The binder studied here, an antibody Fv, covers a surface of the Nocardioides ribonuclease E inhibitor RraB formed by a helix, a neighbouring strand and the adjoining loops. All structures and outcomes below are computed, and none has been confirmed by experiment.

Target: MKLLRRRRHVRTGNPVDDDLLARIQAKADLHQPRHWTHYLYVADESTARAAADEVLSDGWDLDRVEPVQGSRGWVVVAEQHDAVLSPDRVAAARRFFESLADRCRGGDYGGWQTEV

Starting binder: VH: EVQLQESGPSLVKPSQTLSLTCSVTGDSVDKYYSSWIRKFPGNKLEYMGYINNNGELYYHPSLKSRISITRDTSKNQYYLQLNSVTTEDTATYYCASGHREVWGAGTTVTVSS VL: DIVLTQSPATLSVTPGDSVSLSCRASQSVTHFLHWYQQKSHESPRLLIKYVRKLISGIPSRFSGSGSGTDFTLSINSVETEDFGMYFCQQDKDNPLTFGGGTKLEIK

Predicted starting complex, target first:
Amino acid sequence: MKLLRRRRHVRTGNPVDDDLLARIQAKADLHQPRHWTHYLYVADESTARAAADEVLSDGWDLDRVEPVQGSRGWVVVAEQHDAVLSPDRVAAARRFFESLADRCRGGDYGGWQTEV
Amino acid sequence: EVQLQESGPSLVKPSQTLSLTCSVTGDSVDKYYSSWIRKFPGNKLEYMGYINNNGELYYHPSLKSRISITRDTSKNQYYLQLNSVTTEDTATYYCASGHREVWGAGTTVTVSS
Amino acid sequence: DIVLTQSPATLSVTPGDSVSLSCRASQSVTHFLHWYQQKSHESPRLLIKYVRKLISGIPSRFSGSGSGTDFTLSINSVETEDFGMYFCQQDKDNPLTFGGGTKLEIK
């Protein structure tokens, strides 16, 4: 007798990340490498550039550092091109970016995305 | 895809104002940095300035008293104005958008009597 | 002003050679260093941003390295289309500055 099971949830322990992973997994194979993008918001240019240096030093690529349109804040956009989005990797990235945001003036980790 | 096109005079007399237009197609002019860069005879490049996505300006200090960069989002264009030109302003002028990933073809401006 | 010194001024090579182009900054630019190519009668083209980020569409034979004050653009197995001028540029501090360039030419 063959049992069919559906897995709808991937667990990181963070409800926002778990929900996003589950929605992506419904449309894509998360075991395949993919483009992975992270958004870090900070108060000003000098803070953004210092954060960008730390992002690069931690082994992320840097896509851009720019002002947020219609805001005084700045965004640092970090990326990896061949990432496998396991729960452990997502949790580790969140810890890194949230820690960095906590050390930045006006810092806020805006989360991540990948193309489906 | 984003494309940039410079337009304006190819000949300007000393003491006049050089005015150039960069027309942007394929994306909004205020989405990225909008820059002006020039290349002098002898292959020297100078970053003249930009207007960023929030409208904030940067000008090269040597040009600050006579340069203006503006944009018009309704026309999807941005502009260079350089006052009181001399023969030393003879150069090829480029517009560039984004993180300098897209460049116009350039326009050669000669300053001569 | 941050002065970017590129060396050598001219590099003569045969297609298939691997080469390294140097850019040295008079003070640290951390990672805010970018590389451009300009071929004769063409607009400059951004090759690499933030030291090592290869721009989409640029061949993988190009790579960048360095930090702080010493930077290198490497071309593994030069092709005939690669001959031209190469410039480094910094946007760490105002004024934004370019290096004087390296001419890569056929031997």
């Amino acid at each position: 007798m063959k049992l069919l099971r559906r897995r709808r949830h991937v667990r990181t322990g963070n409800p926002v990340d778990d929900d996003l992973l589950a929605r992506i997994q419904a449309k894509a194979d998360l075991h395949q490498p993919r483009h992975w993008t992270h958004y870090l918001y900070v108060a000003d240019e000098s803070t953004a550039r210092a954060a960008a240096d730390e992002v690069l030093s931690d082994g992320w690529d840097l896509d851009r550092v720019e002002p947020v349109q219609g805001s005084r804040g700045w965004v640092v956009v970090a990326e990896q091109h061949d990432a496998v989005l396991s729960p452990d990797r997502v949790a580790a990235a969140r810890r890194f970016f949230e820690s960095l945001a906590d050390r930045c003036r006006g810092g806020d980790y805006g989360g991540w995305q990948t193309e489906v | 895809e984003v494309q940039l096109q410079e337009s304006g005079p190819s000949l300007v007399k000393p003491s006049q104002t050089l005015s150039l237009t960069c027309s942007v197609t394929g994306d909004s002019v205020d989405k990225y940095y909008s820059s002006w860069i020039r290349k002098f005879p002898g292959n020297k490049l100078e970053y003249m300035g930009y207007i960023n996505n929030n409208g904030e300006l940067y000008y090269h200090p040597s040009l600050k008293s006579r340069i203006s960069i503006t944009r018009d989002t309704s026309k999807n264009q941005y502009y260079l104005q350089l006052n009181s030109v001399t023969t030393e302003d003879t150069a090829t002028y480029y517009c560039a958008s984004g993180h300098r990933e897209v460049w116009g073809a350039g326009t050669t401006v000669t300053v001569s009597s | 002003d941050i002065v970017l010194t590129q060396s050598p001024a001219t590099l003569s090579v045969t297609p298939g050679d691997s080469v390294s182009l140097s850019c040295r900054a008079s003070q640290s630019v951390t990672h805010f260093l970018h590389w451009y190519q300009q071929k004769s009668h063409e607009s400059p083209r951004l090759l690499i941003k933030y030291v090592r980020k290869l721009i989409s569409g640029i061949p993988s034979r190009f790579s960048g390295s360095g930090s702080g004050t010493d930077f290198t653009l490497s071309i593994n197995s030069v092709e005939t289309e690669d001959f031209g001028m190469y410039f480094c540029q910094q946007d760490k501090d105002n004024p934004l500055t370019f290096g004087g360039g390296t001419k890569l030419e056929i031997k």

Binder residues are marked HC (heavy chain) or LC (light chain) and numbered sequentially along each chain; unmarked residues belong to the target. Each variant is compared with the parent, the best design so far.

Problem: Does the LC F32→W variant bind more tightly or more loosely than the starting design?

Solution: Much more tightly, by prediction, and it becomes the parent. In CDR-L1, phenylalanine rests against R49. Tryptophan keeps that contact, reaches A52 and V65, and hydrogen-bonds to D53. Its larger ring probably fills the space between helix and strand, while its NH offers a donor that phenylalanine lacks. LC D91 also gains a salt bridge to R49, and LC Y50 a hydrogen bond to the V65 backbone.

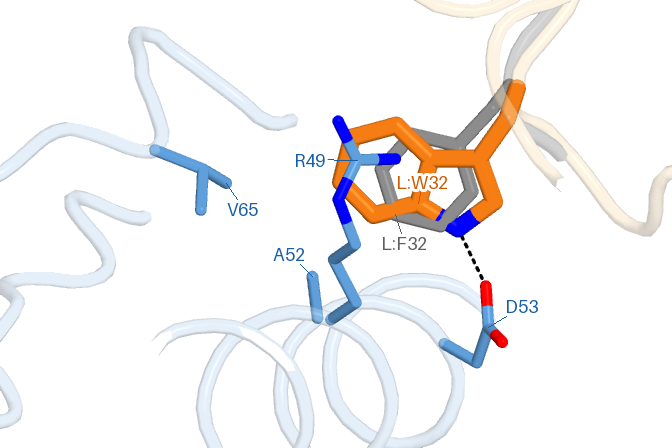
LC F32→W beside R49, A52, D53 and V65, with the old side chain gray, the new one orange and target residues blue. In every panel, a dashed line is a polar contact in that particular model; only those that persist from model to model count as bonds in the text.

Problem: Classify the variant combining HC N53→Q and LC Y50→F by its effect on affinity.

Solution: It is predicted to enhance affinity, and both replacements carry forward. In CDR-H2, the longer glutamine retains P67, touches Q69 and hydrogen-bonds to E66. In CDR-L2, phenylalanine gives up tyrosine's R64 contact and V65 backbone bond to lie against the nonpolar L56 and L62. The pose shifts, moving HC Y33 from E45 and W74 to E66 and P67. Neither replacement can take the credit alone.

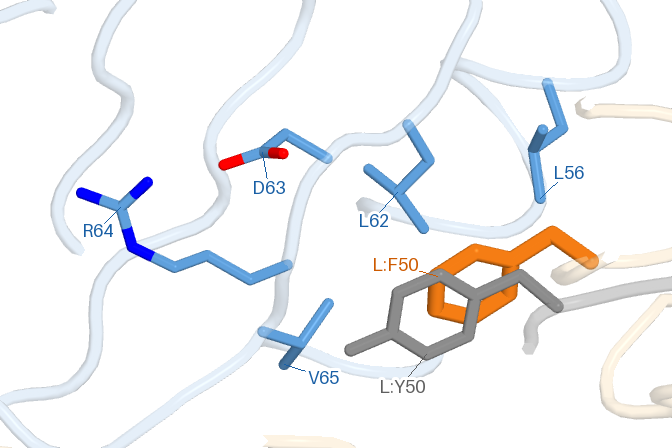
LC Y50→F with L56, L62, D63, R64 and V65.

Problem: Is HC S28→A likely to hurt the interaction?

Solution: No, the predicted interaction stays about the same, and the parent stands. Neither side chain at this CDR-H1 position has a lasting target contact, so the hydroxyl seems dispensable.

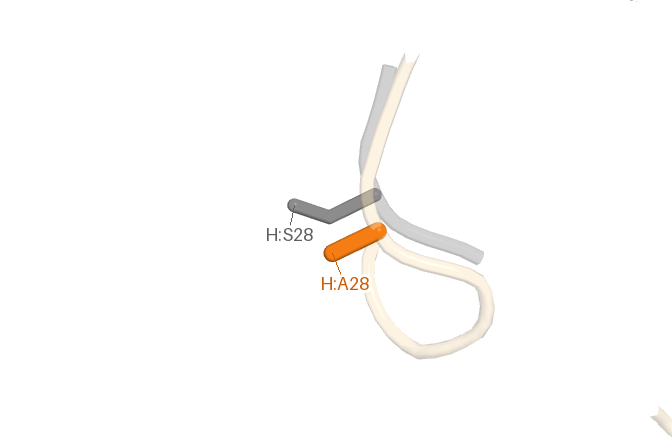
HC S28→A, with no target residue near enough to draw.

Problem: Would HC N52→S with LC F50→Y make a stronger or a weaker candidate?

Solution: Far weaker, according to the prediction. In CDR-H2, the short serine only grazes P67, which asparagine rests against. Tyrosine regains the V65 backbone bond and lies along L62, D63 and R64, but leaves L56; LC K49 also loses its salt bridge to D63. Poorer packing on either chain could be responsible, and both replacements are dropped.

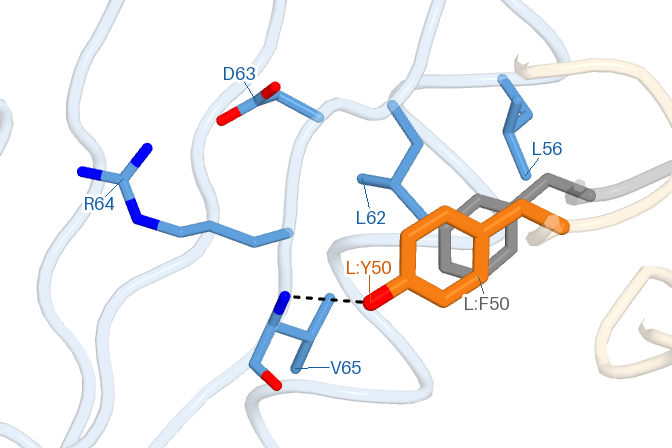
LC F50→Y with L56, L62, D63, R64 and V65.

Problem: Is LC F50→E an upgrade?

Solution: No, it is a large predicted downgrade and is discarded. The variant has no reliable modelled placement, so its contacts cannot be read. Plausibly, a carboxylate is a poor substitute for a ring against L56 and L62, especially with the acidic D63 nearby.

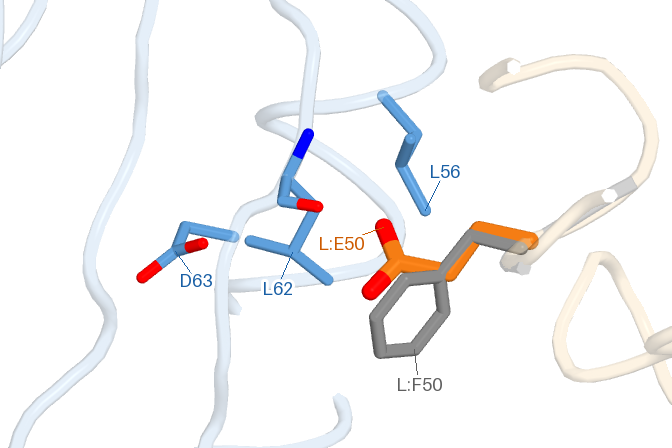
LC F50→E laid onto the parent's pose, with L56, L62 and D63.

Problem: Which way does affinity move with HC H99→N and LC H31→L together?

Solution: Downward, in the prediction, so neither is kept. Asparagine in CDR-H3 preserves histidine's hydrogen bond to E66, and leucine in CDR-L1 still touches L56. Elsewhere, HC Q53 loses Q69, LC T30 loses packing against D53, and LC R52 loses a bond to the L56 backbone, though LC K53 gains a salt bridge to D63. These scattered changes do not single out a cause.

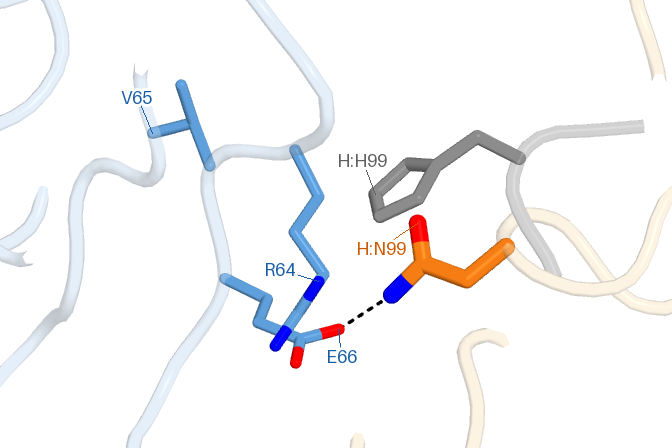
HC H99→N with R64, V65 and E66.

Problem: Does the LC H31→V variant bind more tightly or more loosely than the parent?

Solution: More loosely, by prediction, and histidine stays. Valine adds L62 to the existing L56 contact, but the pose shifts: HC Y33 returns to E45 and W74, leaving E66 and P67, and HC D30 loses its backbone bond to Q69. With the leucine variant, this suggests that a purely nonpolar side chain suits the site less well than histidine's flat, polar ring.

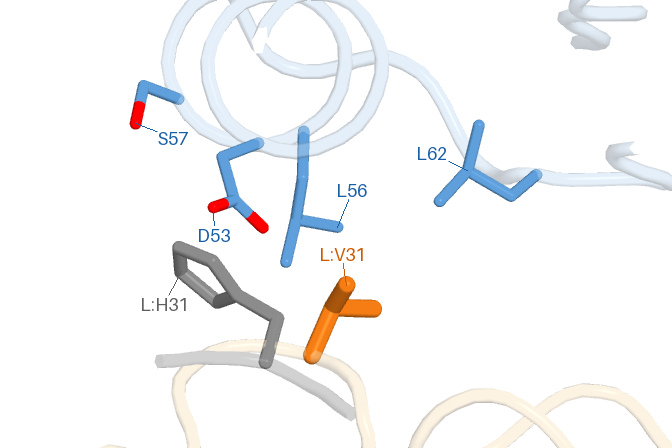
LC H31→V with D53, L56, S57 and L62.

Problem: Classify LC K53→Q by its effect on affinity.

Solution: It is predicted to enhance affinity and joins the parent. This CDR-L2 lysine forms a salt bridge with E79 and a hydrogen bond with H81. Glutamine surrenders both but stays against D61, touches L62 and hydrogen-bonds to the L62 backbone. A neutral amide anchored to the strand may be worth more than a flexible charge pair at the surface.

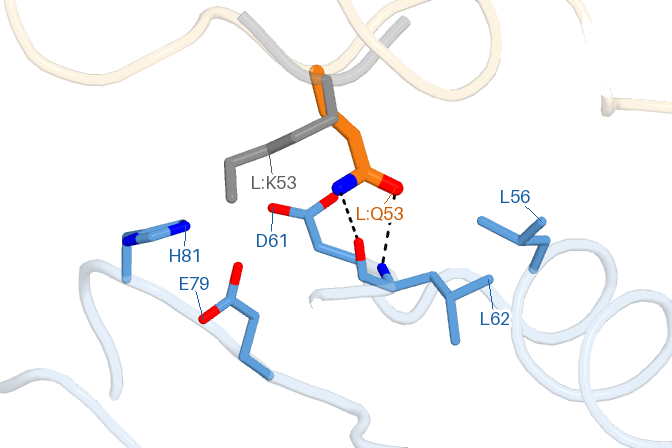
LC K53→Q with L56, D61, L62, E79 and H81.

Problem: Is HC K31→Q likely to hurt the interaction?

Solution: No, predicted binding hardly changes, and lysine is retained. In CDR-H1, lysine only brushes Q69, whereas glutamine hydrogen-bonds to it. Such a peripheral bond may do little more than replace bonds to water.

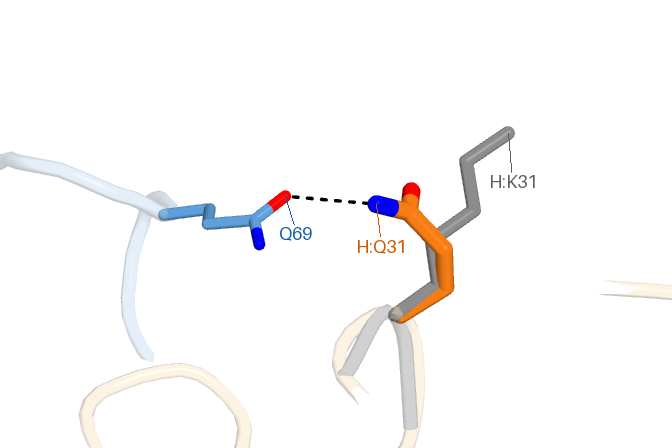
HC K31→Q with Q69.

Problem: Would HC Y33→F make a stronger or a weaker candidate?

Solution: Neither; it is computed to be about equivalent, so tyrosine stays. Both CDR-H1 rings lie against E66 and P67. Phenylalanine adds W74, while HC Q53 loses Q69. The ring seems to matter more than the hydroxyl.

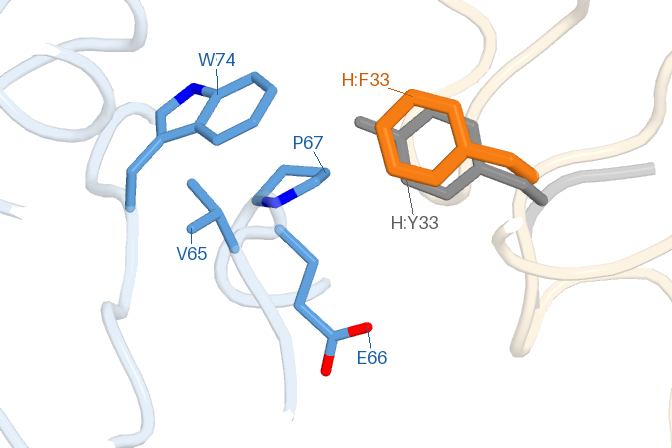
HC Y33→F with V65, E66, P67 and W74.

Problem: Is HC N54→L an upgrade?

Solution: It is more of a predicted sidegrade and is not adopted. This CDR-H2 asparagine hydrogen-bonds to the backbone of V68, G70 and S71. Leucine instead leans on P67, while HC N52 loses P67 and HC Q53 loses Q69. Nonpolar contact may roughly repay the lost bonds.

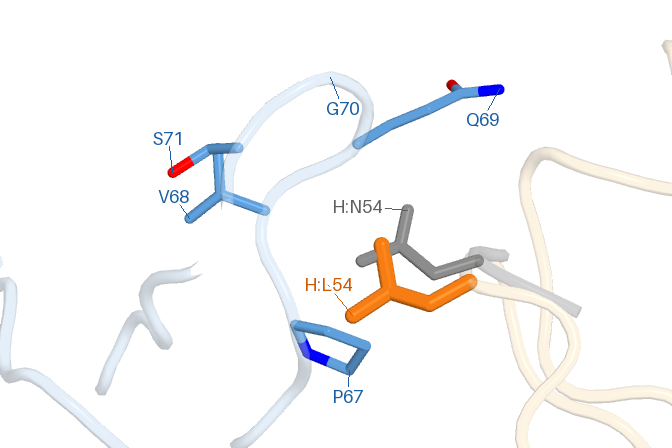
HC N54→L with P67, V68, Q69, G70 and S71.

Problem: Which way does affinity move with LC R52→Y and LC Q53→F together?

Solution: Sharply downward, in the prediction, and the parent stands. Arginine hydrogen-bonds to the W60 backbone and forms a salt bridge with D61; tyrosine makes no lasting contact. Phenylalanine touches L56 and D61 but cannot reproduce glutamine's bond to the L62 backbone. This edge of the target probably needs polar partners from CDR-L2, though the loss cannot be divided between the replacements.

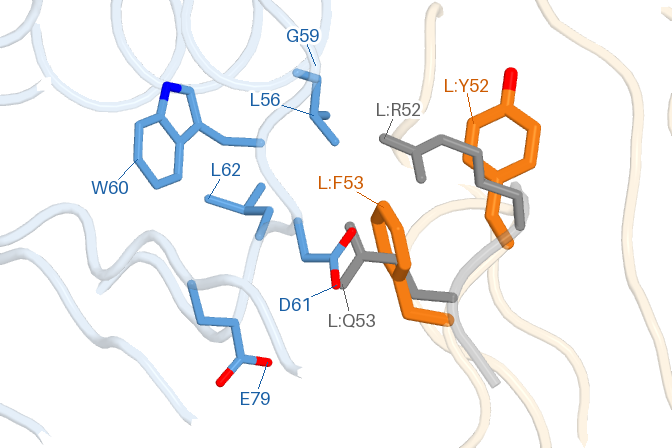
LC R52→Y and LC Q53→F with L56, G59, W60, D61, L62 and E79.

Problem: Does the HC D30→N variant bind more tightly or more loosely?

Solution: Neither; it is expected to bind about as well, and aspartate remains. This CDR-H1 residue bonds to Q69 through its own backbone in both designs, which likely explains why removing the charge matters so little.

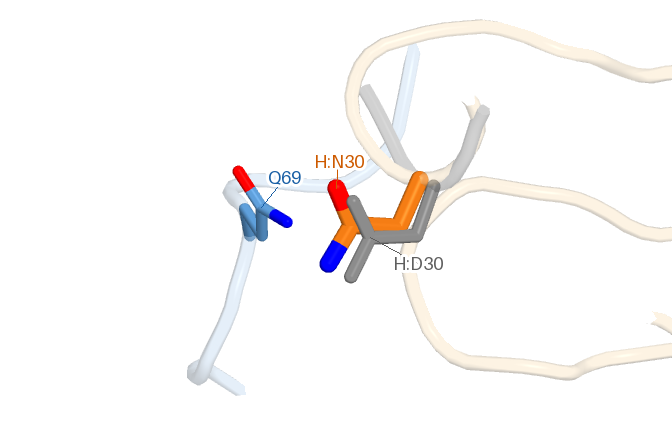
HC D30→N with Q69.

Problem: Classify LC T30→S by its effect on affinity.

Solution: It is predicted to be neutral and is not carried forward. Both CDR-L1 side chains offer a hydroxyl and hydrogen-bond to D53, so the methyl group seems optional. LC K92 loses its salt bridge to D53 without evident cost.

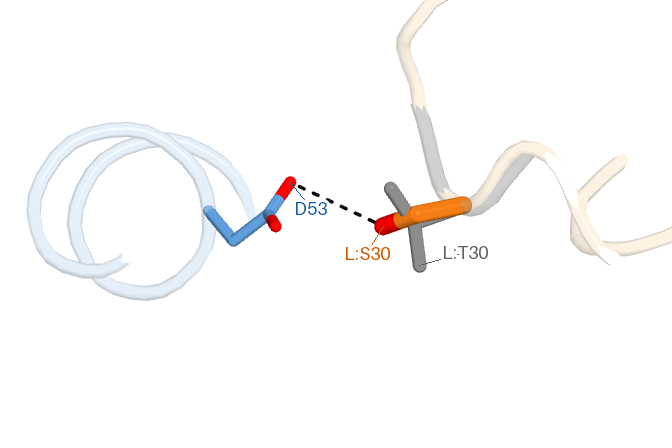
LC T30→S with D53.

Problem: Is HC N54→T likely to hurt the interaction?

Solution: No, the predicted interaction is about unchanged, and asparagine stays. Like leucine, threonine exchanges the loop backbone bonds for contact with P67, and HC Q53 again loses Q69. The position appears to accept either way of meeting the target.

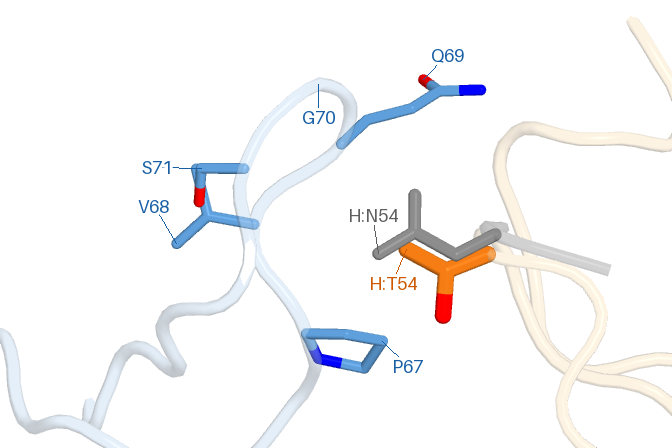
HC N54→T with P67, V68, Q69, G70 and S71.

The best design overall carries HC N53→Q, LC F32→W, LC Y50→F and LC K53→Q. Its interface is modelled with confidence, and its predicted binding is far better than that of the start.

Final binder: VH: EVQLQESGPSLVKPSQTLSLTCSVTGDSVDKYYSSWIRKFPGNKLEYMGYINQNGELYYHPSLKSRISITRDTSKNQYYLQLNSVTTEDTATYYCASGHREVWGAGTTVTVSS VL: DIVLTQSPATLSVTPGDSVSLSCRASQSVTHWLHWYQQKSHESPRLLIKFVRQLISGIPSRFSGSGSGTDFTLSINSVETEDFGMYFCQQDKDNPLTFGGGTKLEIK

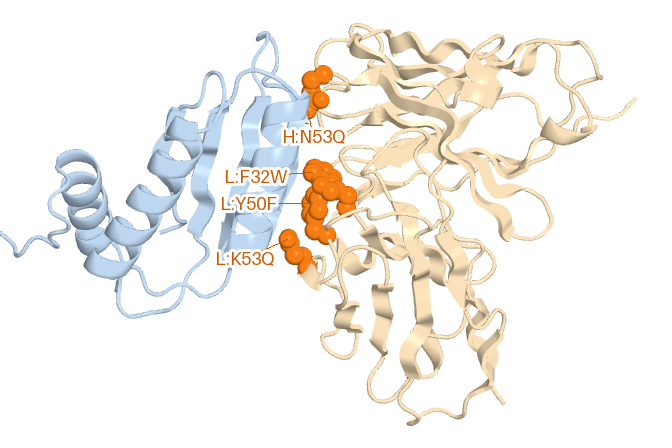
The whole final complex, with the target pale blue, the binder pale orange and the side chains that differ from the start as orange spheres.

On this target, the predictions favor a light chain that closely fits the helix and strand. That means tryptophan at LC 32, bridging R49, A52 and V65 while bonding to D53; a nonpolar ring at LC 50 against L56 and L62; and histidine at LC 31. Along W60 to L62, they favor hydrogen-bond donors, with glutamine at LC 53 and probably arginine at LC 52. The heavy chain covers E66 and P67 with a ring at HC 33 and polar side chains at HC 52, HC 53 and HC 99, although their separate contributions are unresolved.

The predictions argue against glutamate at LC 50, aliphatic side chains at LC 31, paired aromatics at LC 52 and LC 53, and serine at HC 52 combined with tyrosine at LC 50. The replacements tried at HC 28, HC 30, HC 31, HC 33, HC 54 and LC 30 are tolerated but bring no clear predicted gain.